# Reading a minibinder's interface with an SH3 domain-containing protein

A tryptophan lies among the strands of this target, an SH3 domain-containing protein from Propionibacteriales, with acidic side chains and a nonpolar helix elsewhere in the site. Every structure and outcome here comes from computation, and none from the bench.

Target sequence: MYRSTVKTALTVTAAVAATLALPLAPASAAPVEPSAKGVVVAKGGLIGHVRPSTHAPANYTFPNGSAVTLDCKVPGPVVGGNPRWYLVVAEGDANWVSARYVRNVGPAPEPCDPSDGTFSARTTAALKKRLGPTTADTSAGTYAKGQRFRVQCYTDSGQKWYLTSTSRWVRAKYVKTSSAVRYCSNL

Starting binder: MFSRLELLKNFDFNKWFAERRLKYFRLWLEKLYEEAVKSGSKESFEYFEKQFKEFKKMIKYFEKNYV

Folding the sequences together gives this model.
């Protein structure tokens, strides 16, 4: 996506557009568009939020029947039995919606790229990765002591848990991070 | 509804998400320009120019706060 591209990807390449930021040739990188597609199935429309949670501020409402492009998915608060949230791209903007009200046209989108929007983390002990943010949730593997990984956000439902870039949950008690980690918008 | 600049300023997005928002706005601006050229209409170019001005402010904000 953005190889040495901060200079290139942030400019408009149209002939009228100024070359003010990038005097490079107009060989714009081929647009990197998400390939997954869906249709909104929500009577009254589907609310797009600024974060993947029903508790995050609303930004846009997608009409029922809208064809939408799906960038990627993350876990989030359960809506109608569905814990998945999609980043929907429309009209130059990106909004989070519950996947519960999106009918996929072909394959579902890939998980959001955890390496770019995440926080550096390291375990302070051998630490189980779990399918949910409780010690009763099934373990899906273990990080070794001192292992580096990426964290997306935290929850605080009784104990602080980090959601990893690989969609696993770890107890925050045994994790050091390089900076403060944002709250996962939930409940 | 928030303007796209308001979103960047008010919600403290991480760098990953801020970059994606800029990318998608840029791609959409390219399409707006292409449509304005096809139509030749003054209104289409004026709309594009308004959106491009906002994009320039978003770039300036991003460079100051994320780079």
């Amino acid at each position: 996506m953005y190889r040495s591209t901060v200079k290139t990807a942030l400019t408009v390449t149209a002939a009228v557009a100024a070359t003010l930021a990038l005097p490079l040739a107009p060989a714009s990188a081929a647009p990197v568009e998400p390939s997954a597609k869906g249709v909104v199935v929500a009577k009254g429309g589907l609310i797009g939020h600024v974060r993947p949670s029903t508790h995050a501020p609303a930004n846009y409402t997608f009409p029922n029947g809208s064809a939408v492009t799906l960038d990627c998915k993350v876990p989030g608060p359960v809506v109608g039995g569905n814990p998945r949230w999609y980043l929907v791209v429309a009209e130059g903007d990106a909004n989070w919606v519950s996947a519960r009200y999106v009918r996929n046209v072909g394959p579902a989108p890939e998980p959001c790229d955890p390496s770019d929007g995440t926080f550096s983390a390291r375990t302070t002990a051998a630490l189980k990765k779990r399918l949910g943010p409780t010690t009763a949730d099934t373990s899906a593997g273990t990080y070794a002591k001192g292992q580096r990984f990426r964290v997306q956000c935290y929850t605080d439902s009784g104990q602080k848990w980090y959601l990893t870039s690989t969609s696993r949950w770890v107890r925050a008690k045994y994790v050091k991070t390089s900076s403060a980690v944002r709250y996962c918008s939930n409940l | 509804m928030f303007s796209r600049l308001e979103l960047l300023k008010n919600f403290d997005f991480n760098k990953w998400f801020a970059e994606r928002r800029l990318k998608y706005f840029r791609l959409w601006l390219e399409k707006l320009y292409e449509e304005a050229v096809k139509s030749g209409s003054k209104e289409s170019f004026e709309y594009f120019e308004k959106q491009f001005k906002e994009f320039k402010k978003m770039i300036k904000y991003f460079e100051k706060n994320y780079v």

The binder has 67 residues and three helices. Helix 1 and its flanking loops meet target V50, R51, P57 and N59. Helix 2 passes the target's tryptophan, W96, and its acidic D71 and D93, while helix 3 touches target V12. Each round alters the parent sequence, meaning the best design so far.

## 1. N14P

What happens when proline replaces asparagine in the loop before helix 2? The design outperforms its parent in silico. Binder N14 has no lasting contact, whereas P14 rests against target Y183, and binder M1 now reaches target N59. Proline may help by laying its ring on the tyrosine or by stiffening the loop. N14P enters the parent sequence.

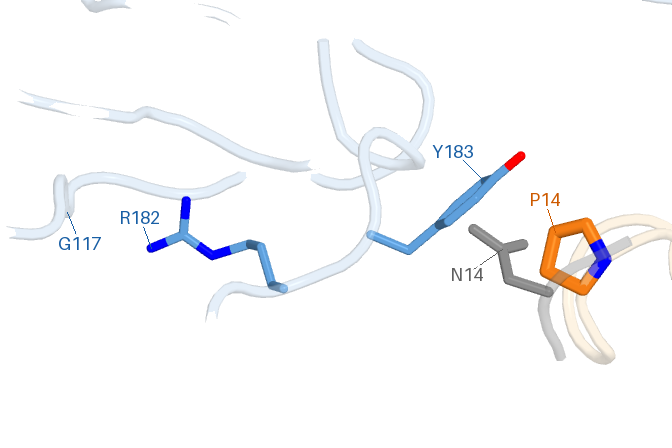
N14P near target G117, R182 and Y183, with the old side chain gray, the new one orange and target residues blue. In every panel, a dashed line is a polar contact in that particular model; the text goes by what most predictions agree on, which may be fewer bonds.

## 2. E49L

How does leucine compare with glutamate in helix 3? The ranking is essentially unchanged. Binder position 49 trades target T8 for V12, a natural partner for leucine. Binder K23 picks up target V32, while binder M1 leaves target N59. These exchanges may cancel, and the parent keeps E49.

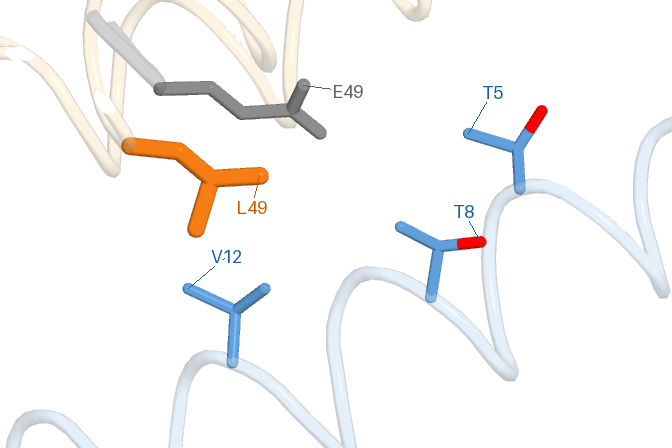
E49L beside target T5, T8 and V12.

## 3. F13V, W28Y and E34S

What follows from shrinking a loop residue and two in helix 2? The variant ranks far worse. Binder F13 grazes target V50 and binder W28 lies against target E91 and G92, but neither replacement finds a regular partner. Position 34 has none before or after.

The binder shifts, losing contacts that include the backbone hydrogen bond from its F11 to target R51. No substitution can be singled out, and none is kept.

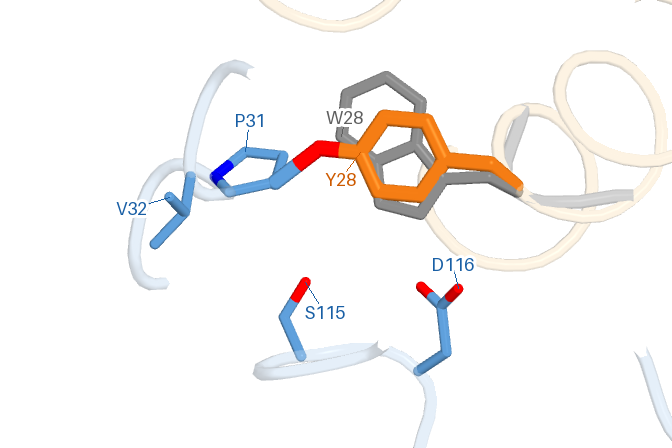
W28Y with target P31, V32, S115 and D116, the old binder overlaid on the new pose.

## 4. F11Y

What does a hydroxyl do on this loop phenylalanine? It is predicted to weaken binding. Binder Y11 still covers target V50 and P57 and also touches R51, but the backbone hydrogen bond to R51 disappears. So does the bond from binder R21 to the backbone of target A94. Accommodating the hydroxyl may nudge the loop out of register, and F11 stays.

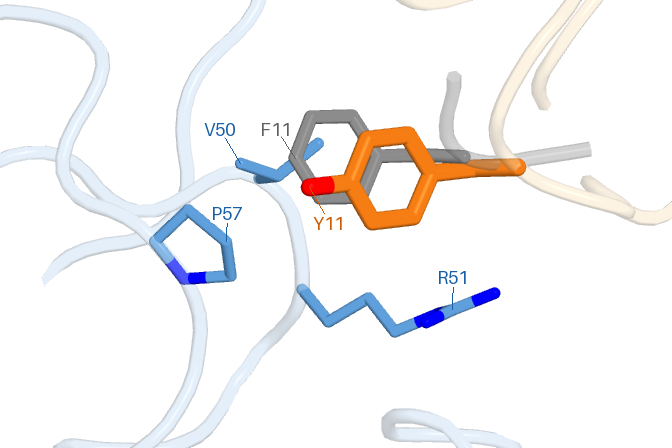
F11Y among target V50, R51 and P57.

## 5. R4F, L7F and F13S

How does the binder fare with two phenylalanines in helix 1 and serine in the following loop? It underperforms badly in silico. In the parent, binder R4 hydrogen-bonds to the backbone of target E91 and G92, binder L7 fits against target V50 and N59, and binder F13 brushes V50.

The variant cannot be placed reliably, so its contacts are unknown. Lost hydrogen bonds or crowding could contribute, and all three substitutions are dropped.

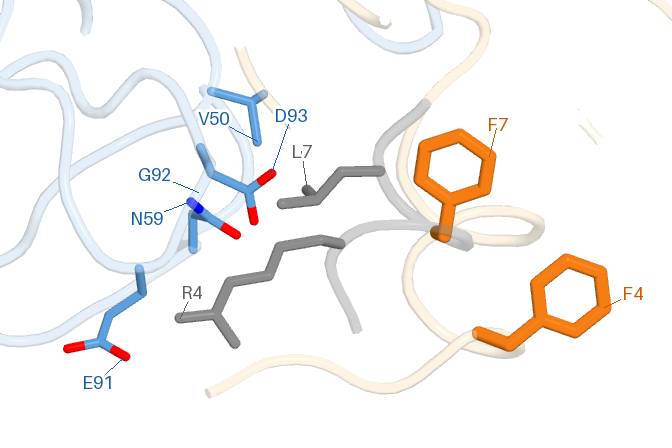
L7F and R4F near target V50, N59, E91, G92 and D93.

## 6. P14E, F48M and E49H

What if the loop proline changes along with two neighbors in helix 3? The ranking falls steeply, and no dependable pose emerges. The original binder residues touch target Y183, V12 and T8, respectively. Giving up the proline that helped in round 1 is a plausible cost, but its share cannot be separated from the others. The parent stands.

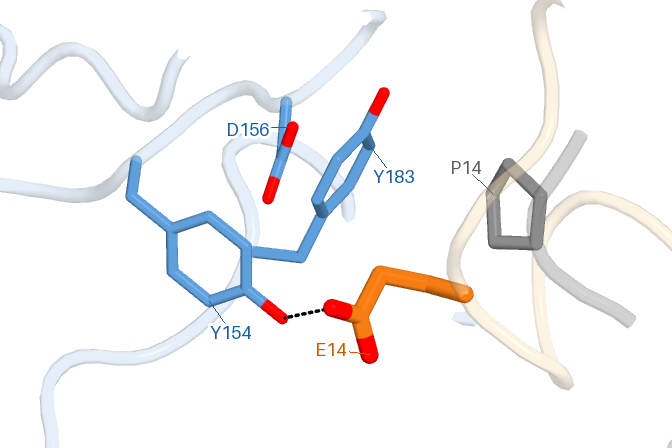
P14E with target Y154, D156 and Y183.

## 7. R4L

What does leucine alone do at this helix 1 position? It is predicted to destabilize the complex severely, leaving the binder's placement uncertain. Binder R4 lies against target D93 and donates hydrogen bonds to the backbone of target E91 and G92. Leucine has neither donors nor charge, and probably suits this polar loop poorly. R4 remains.

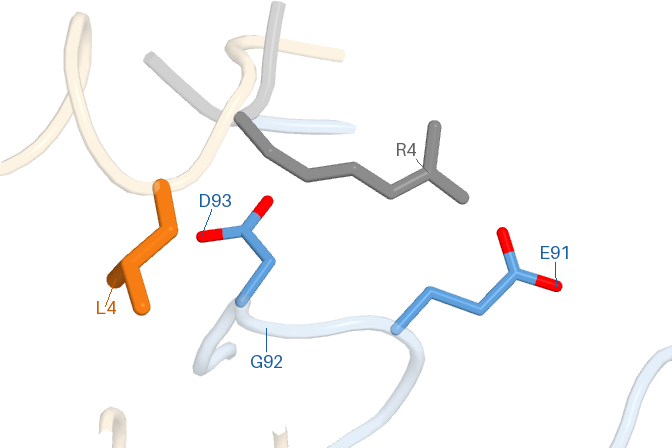
R4L beside target E91, G92 and D93.

## 8. R4E

And with glutamate in the same place? The design ranks worse, though the drop is smaller than with leucine. Binder E4 still touches target D93, but brings like charges together and cannot donate arginine's hydrogen bonds. Because neutral leucine fares worse still, repulsion is not the whole story. The position seems to prefer a polar side chain, ideally a positive donor, and R4 is retained.

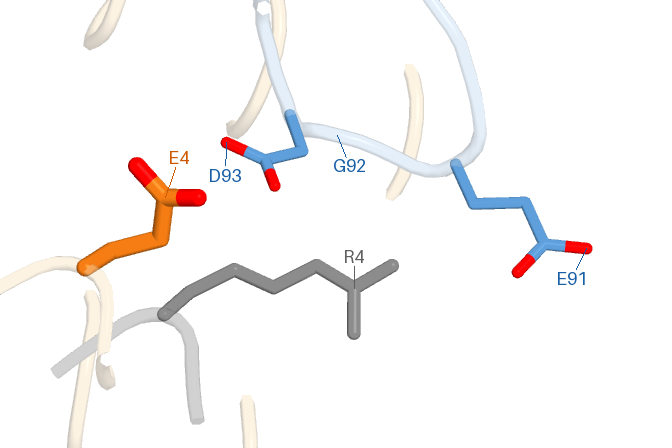
R4E beside target E91, G92 and D93.

## 9. F11M, R26K and E49Q

How do three chemically conservative substitutions add up? Together they are predicted to diminish binding sharply, and the variant has no trustworthy pose. In the parent, binder F11 sits on target V50 and P57, binder R26 on target L20, and binder E49 on target T8. Flexible methionine may be a poor stand-in for a flat ring, although this round cannot isolate it. Nothing carries forward.

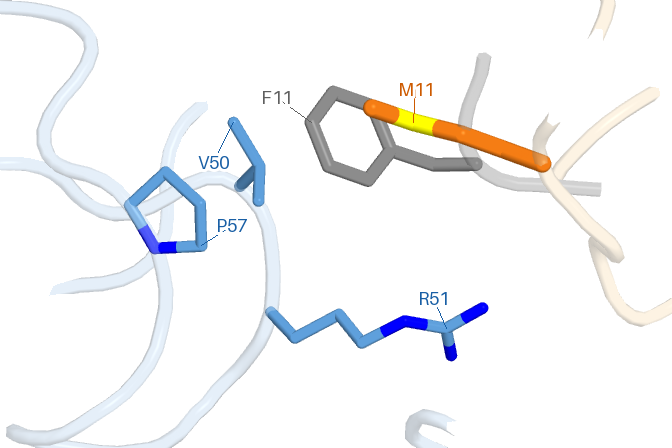
F11M near target V50, R51 and P57, the variant overlaid on the earlier pose.

## 10. F17L, R21K and W28Y

What comes of three smaller side chains along helix 2? This combination is predicted to strengthen binding. Binder L17 keeps target L87 but lets go of W96. Binder K21 preserves the salt bridge to target D93 and the hydrogen bond to the A94 backbone, and binder Y28 still covers target E91 and G92.

Nearby, binder W16 gains target C72, binder Y24 gains target A94, and binder F25 forms a backbone-to-backbone hydrogen bond with target G92, while some N-terminal contacts lapse. Less bulk may let the helix sit closer, but the credit is shared. W28Y also appeared in round 3, so a group's result says little about each member. All three join the parent sequence.

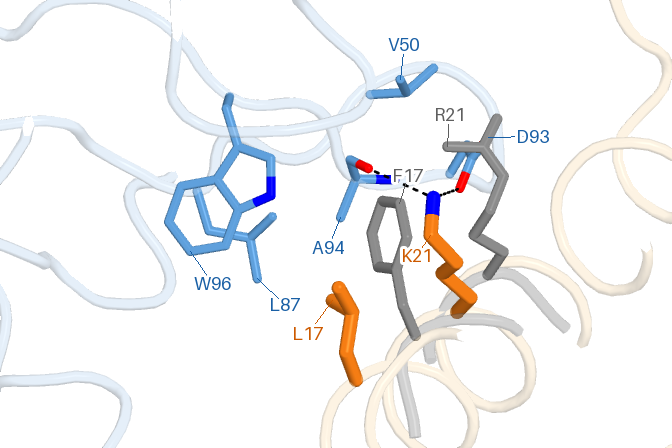
F17L and R21K with target V50, L87, D93, A94 and W96.

## 11. Y28R

What is the effect of arginine in place of the new tyrosine? The variant ranks much worse and cannot be positioned with confidence. Binder Y28 lies over target E91 and G92, so a positive charge might look attractive. Yet tryptophan and tyrosine have both occupied this spot, suggesting that a flat ring against the loop matters more than opposite charge. Y28 stays.

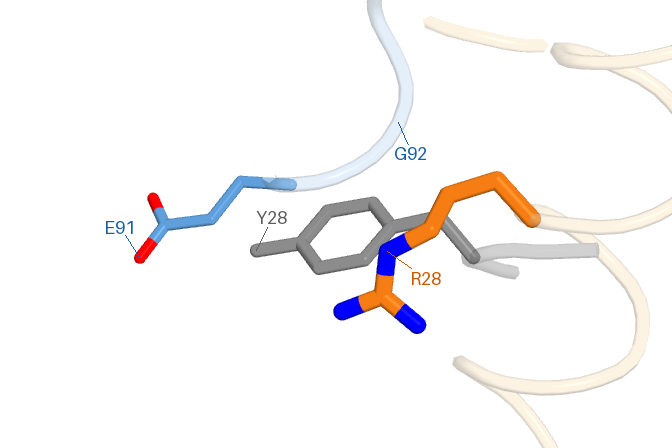
Y28R near target E91 and G92, the variant overlaid on the earlier pose.

## 12. F2Y

What does an added hydroxyl do near the N-terminus? It leaves predicted binding about level. Either ring only skims target N59. The pose moves, with binder W16 gaining target S185 while binder R4, Y33 and F45 lose packing on target G92, A9 and T5, respectively. The contacts do not explain why this evens out. The parent keeps F2.

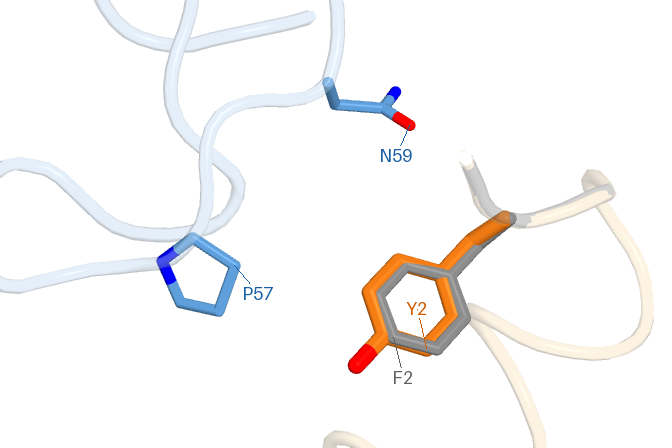
F2Y with target P57 and N59, the old binder overlaid on the new pose.

## 13. E19F, Y24V and E30Y

What results when helix 2 gains two rings and gives up another? Predicted binding weakens greatly, with no reliable pose. Binder E19 only brushes target P26 and A27, and binder E30 touches target L20. Binder Y24 does more, hydrogen-bonding to target D71 and nestling against V89, G92 and A94. Valine lacks that reach and hydroxyl, making it a likely but unproven cause. The set is discarded.

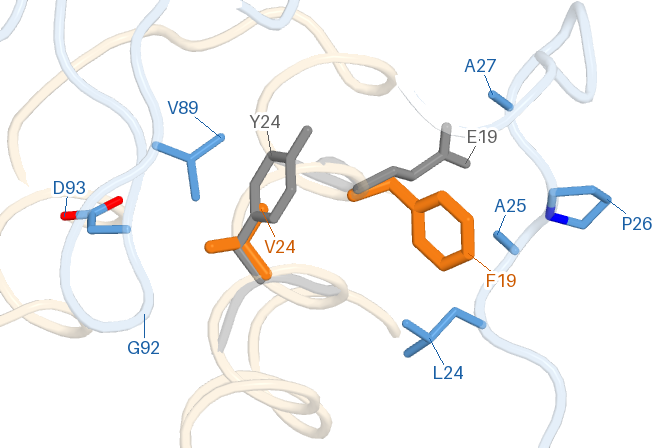
Y24V and E19F with target L24, A25, P26, A27, V89, G92 and D93, the variant overlaid on the earlier pose.

## 14. W16M

How does methionine compare with tryptophan early in helix 2? It underperforms by a wide margin in silico. Binder W16 spans target C72, W96 and C112, whereas M16 holds no consistent contact. The pose shifts, and although binder F62 finds target L24, binder L7 leaves target V50 and binder F52 leaves target A15. The broad indole appears to anchor the helix, and W16 is kept.

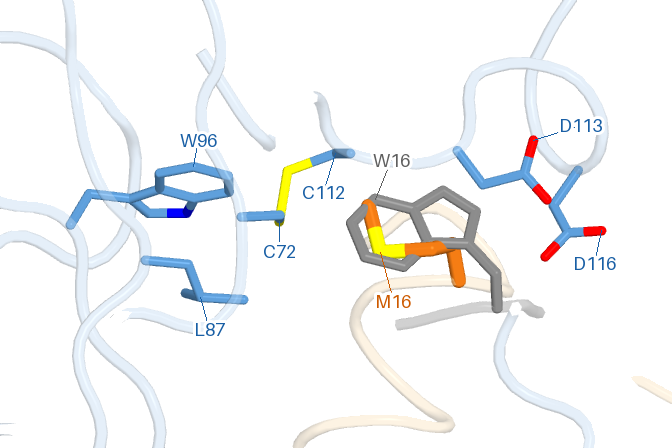
W16M among target C72, L87, W96, C112, D113 and D116.

## 15. L17M, L22F and I59V

What do three swaps among hydrophobic residues bring? The design ranks worse. Binder M17 keeps target L87 and adds W96, binder F22 touches target L24 as leucine did, and binder position 59 stays clear of the target.

Binder F2 recovers contacts with target P57 and N59, but binder W16 loses target C72, and binder R4 and F45 lose some packing. Methionine might crowd its tryptophan neighbor, though the substitutions cannot be separated. The parent is unchanged.

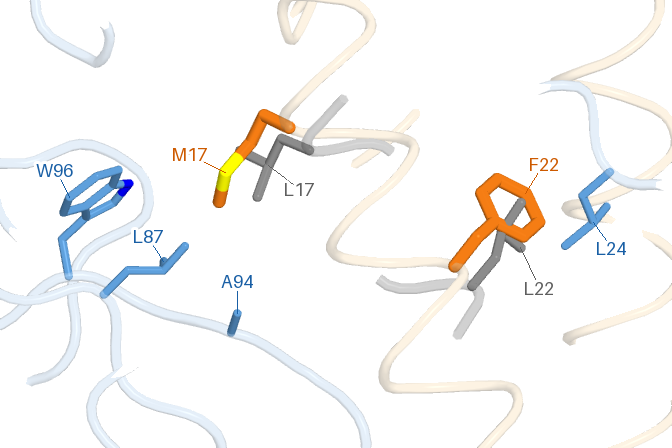
L17M and L22F with target L24, L87, A94 and W96.

## 16. F45I

What happens when isoleucine replaces a ring in helix 3? The predicted stability of the complex hardly moves. Binder F45 touches target T5, T8 and A9, while I45 has no steady partner. Binder Y28 gains a hydrogen bond to target E91, but several other contacts fade, including the bond from binder Y33 to target T13. The ring's packing seems dispensable here, though with no gain the parent keeps F45.

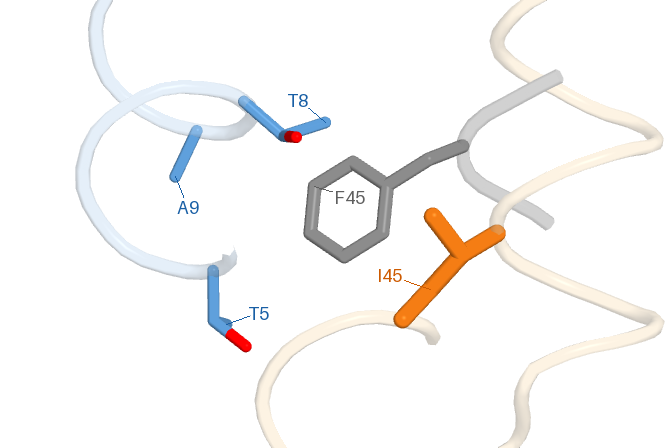
F45I beside target T5, T8 and A9.

## What this target wants

The best design comes from round 10 and carries N14P, F17L, R21K and W28Y. It ranks far better than the start, and its interface is predicted with confidence.

Final binder: MFSRLELLKNFDFPKWLAERKLKYFRLYLEKLYEEAVKSGSKESFEYFEKQFKEFKKMIKYFEKNYV

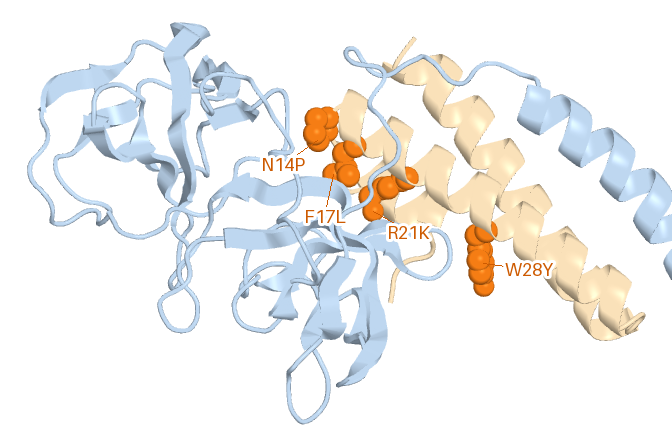
The whole final complex, with the target pale blue, the binder pale orange and side chains that differ from the start as orange spheres.

The predictions favor a large ring at binder position 16 against target C72, W96 and C112, and an aromatic residue at 28 over target E91 and G92. They prefer arginine at binder position 4 for that loop's backbone, phenylalanine at 11 against target V50, R51 and P57, and proline at 14.

With less direct evidence, they favor binder Y24 and R20 at target D71, a positive side chain at 21 for target D93, and leucines at 7 and 17 for target V50 and L87. Binder Y33, F48, F52 and F55 cover the target's helix from A9 to T19, while binder positions 2, 45 and 49 each tolerate the single substitution tried alone.

The predictions argue against leucine or glutamate at binder position 4, tyrosine at 11, methionine at 16 and arginine at 28. They tend to reward designs that keep the central rings seated and the hydrogen bonds to the target's backbone intact.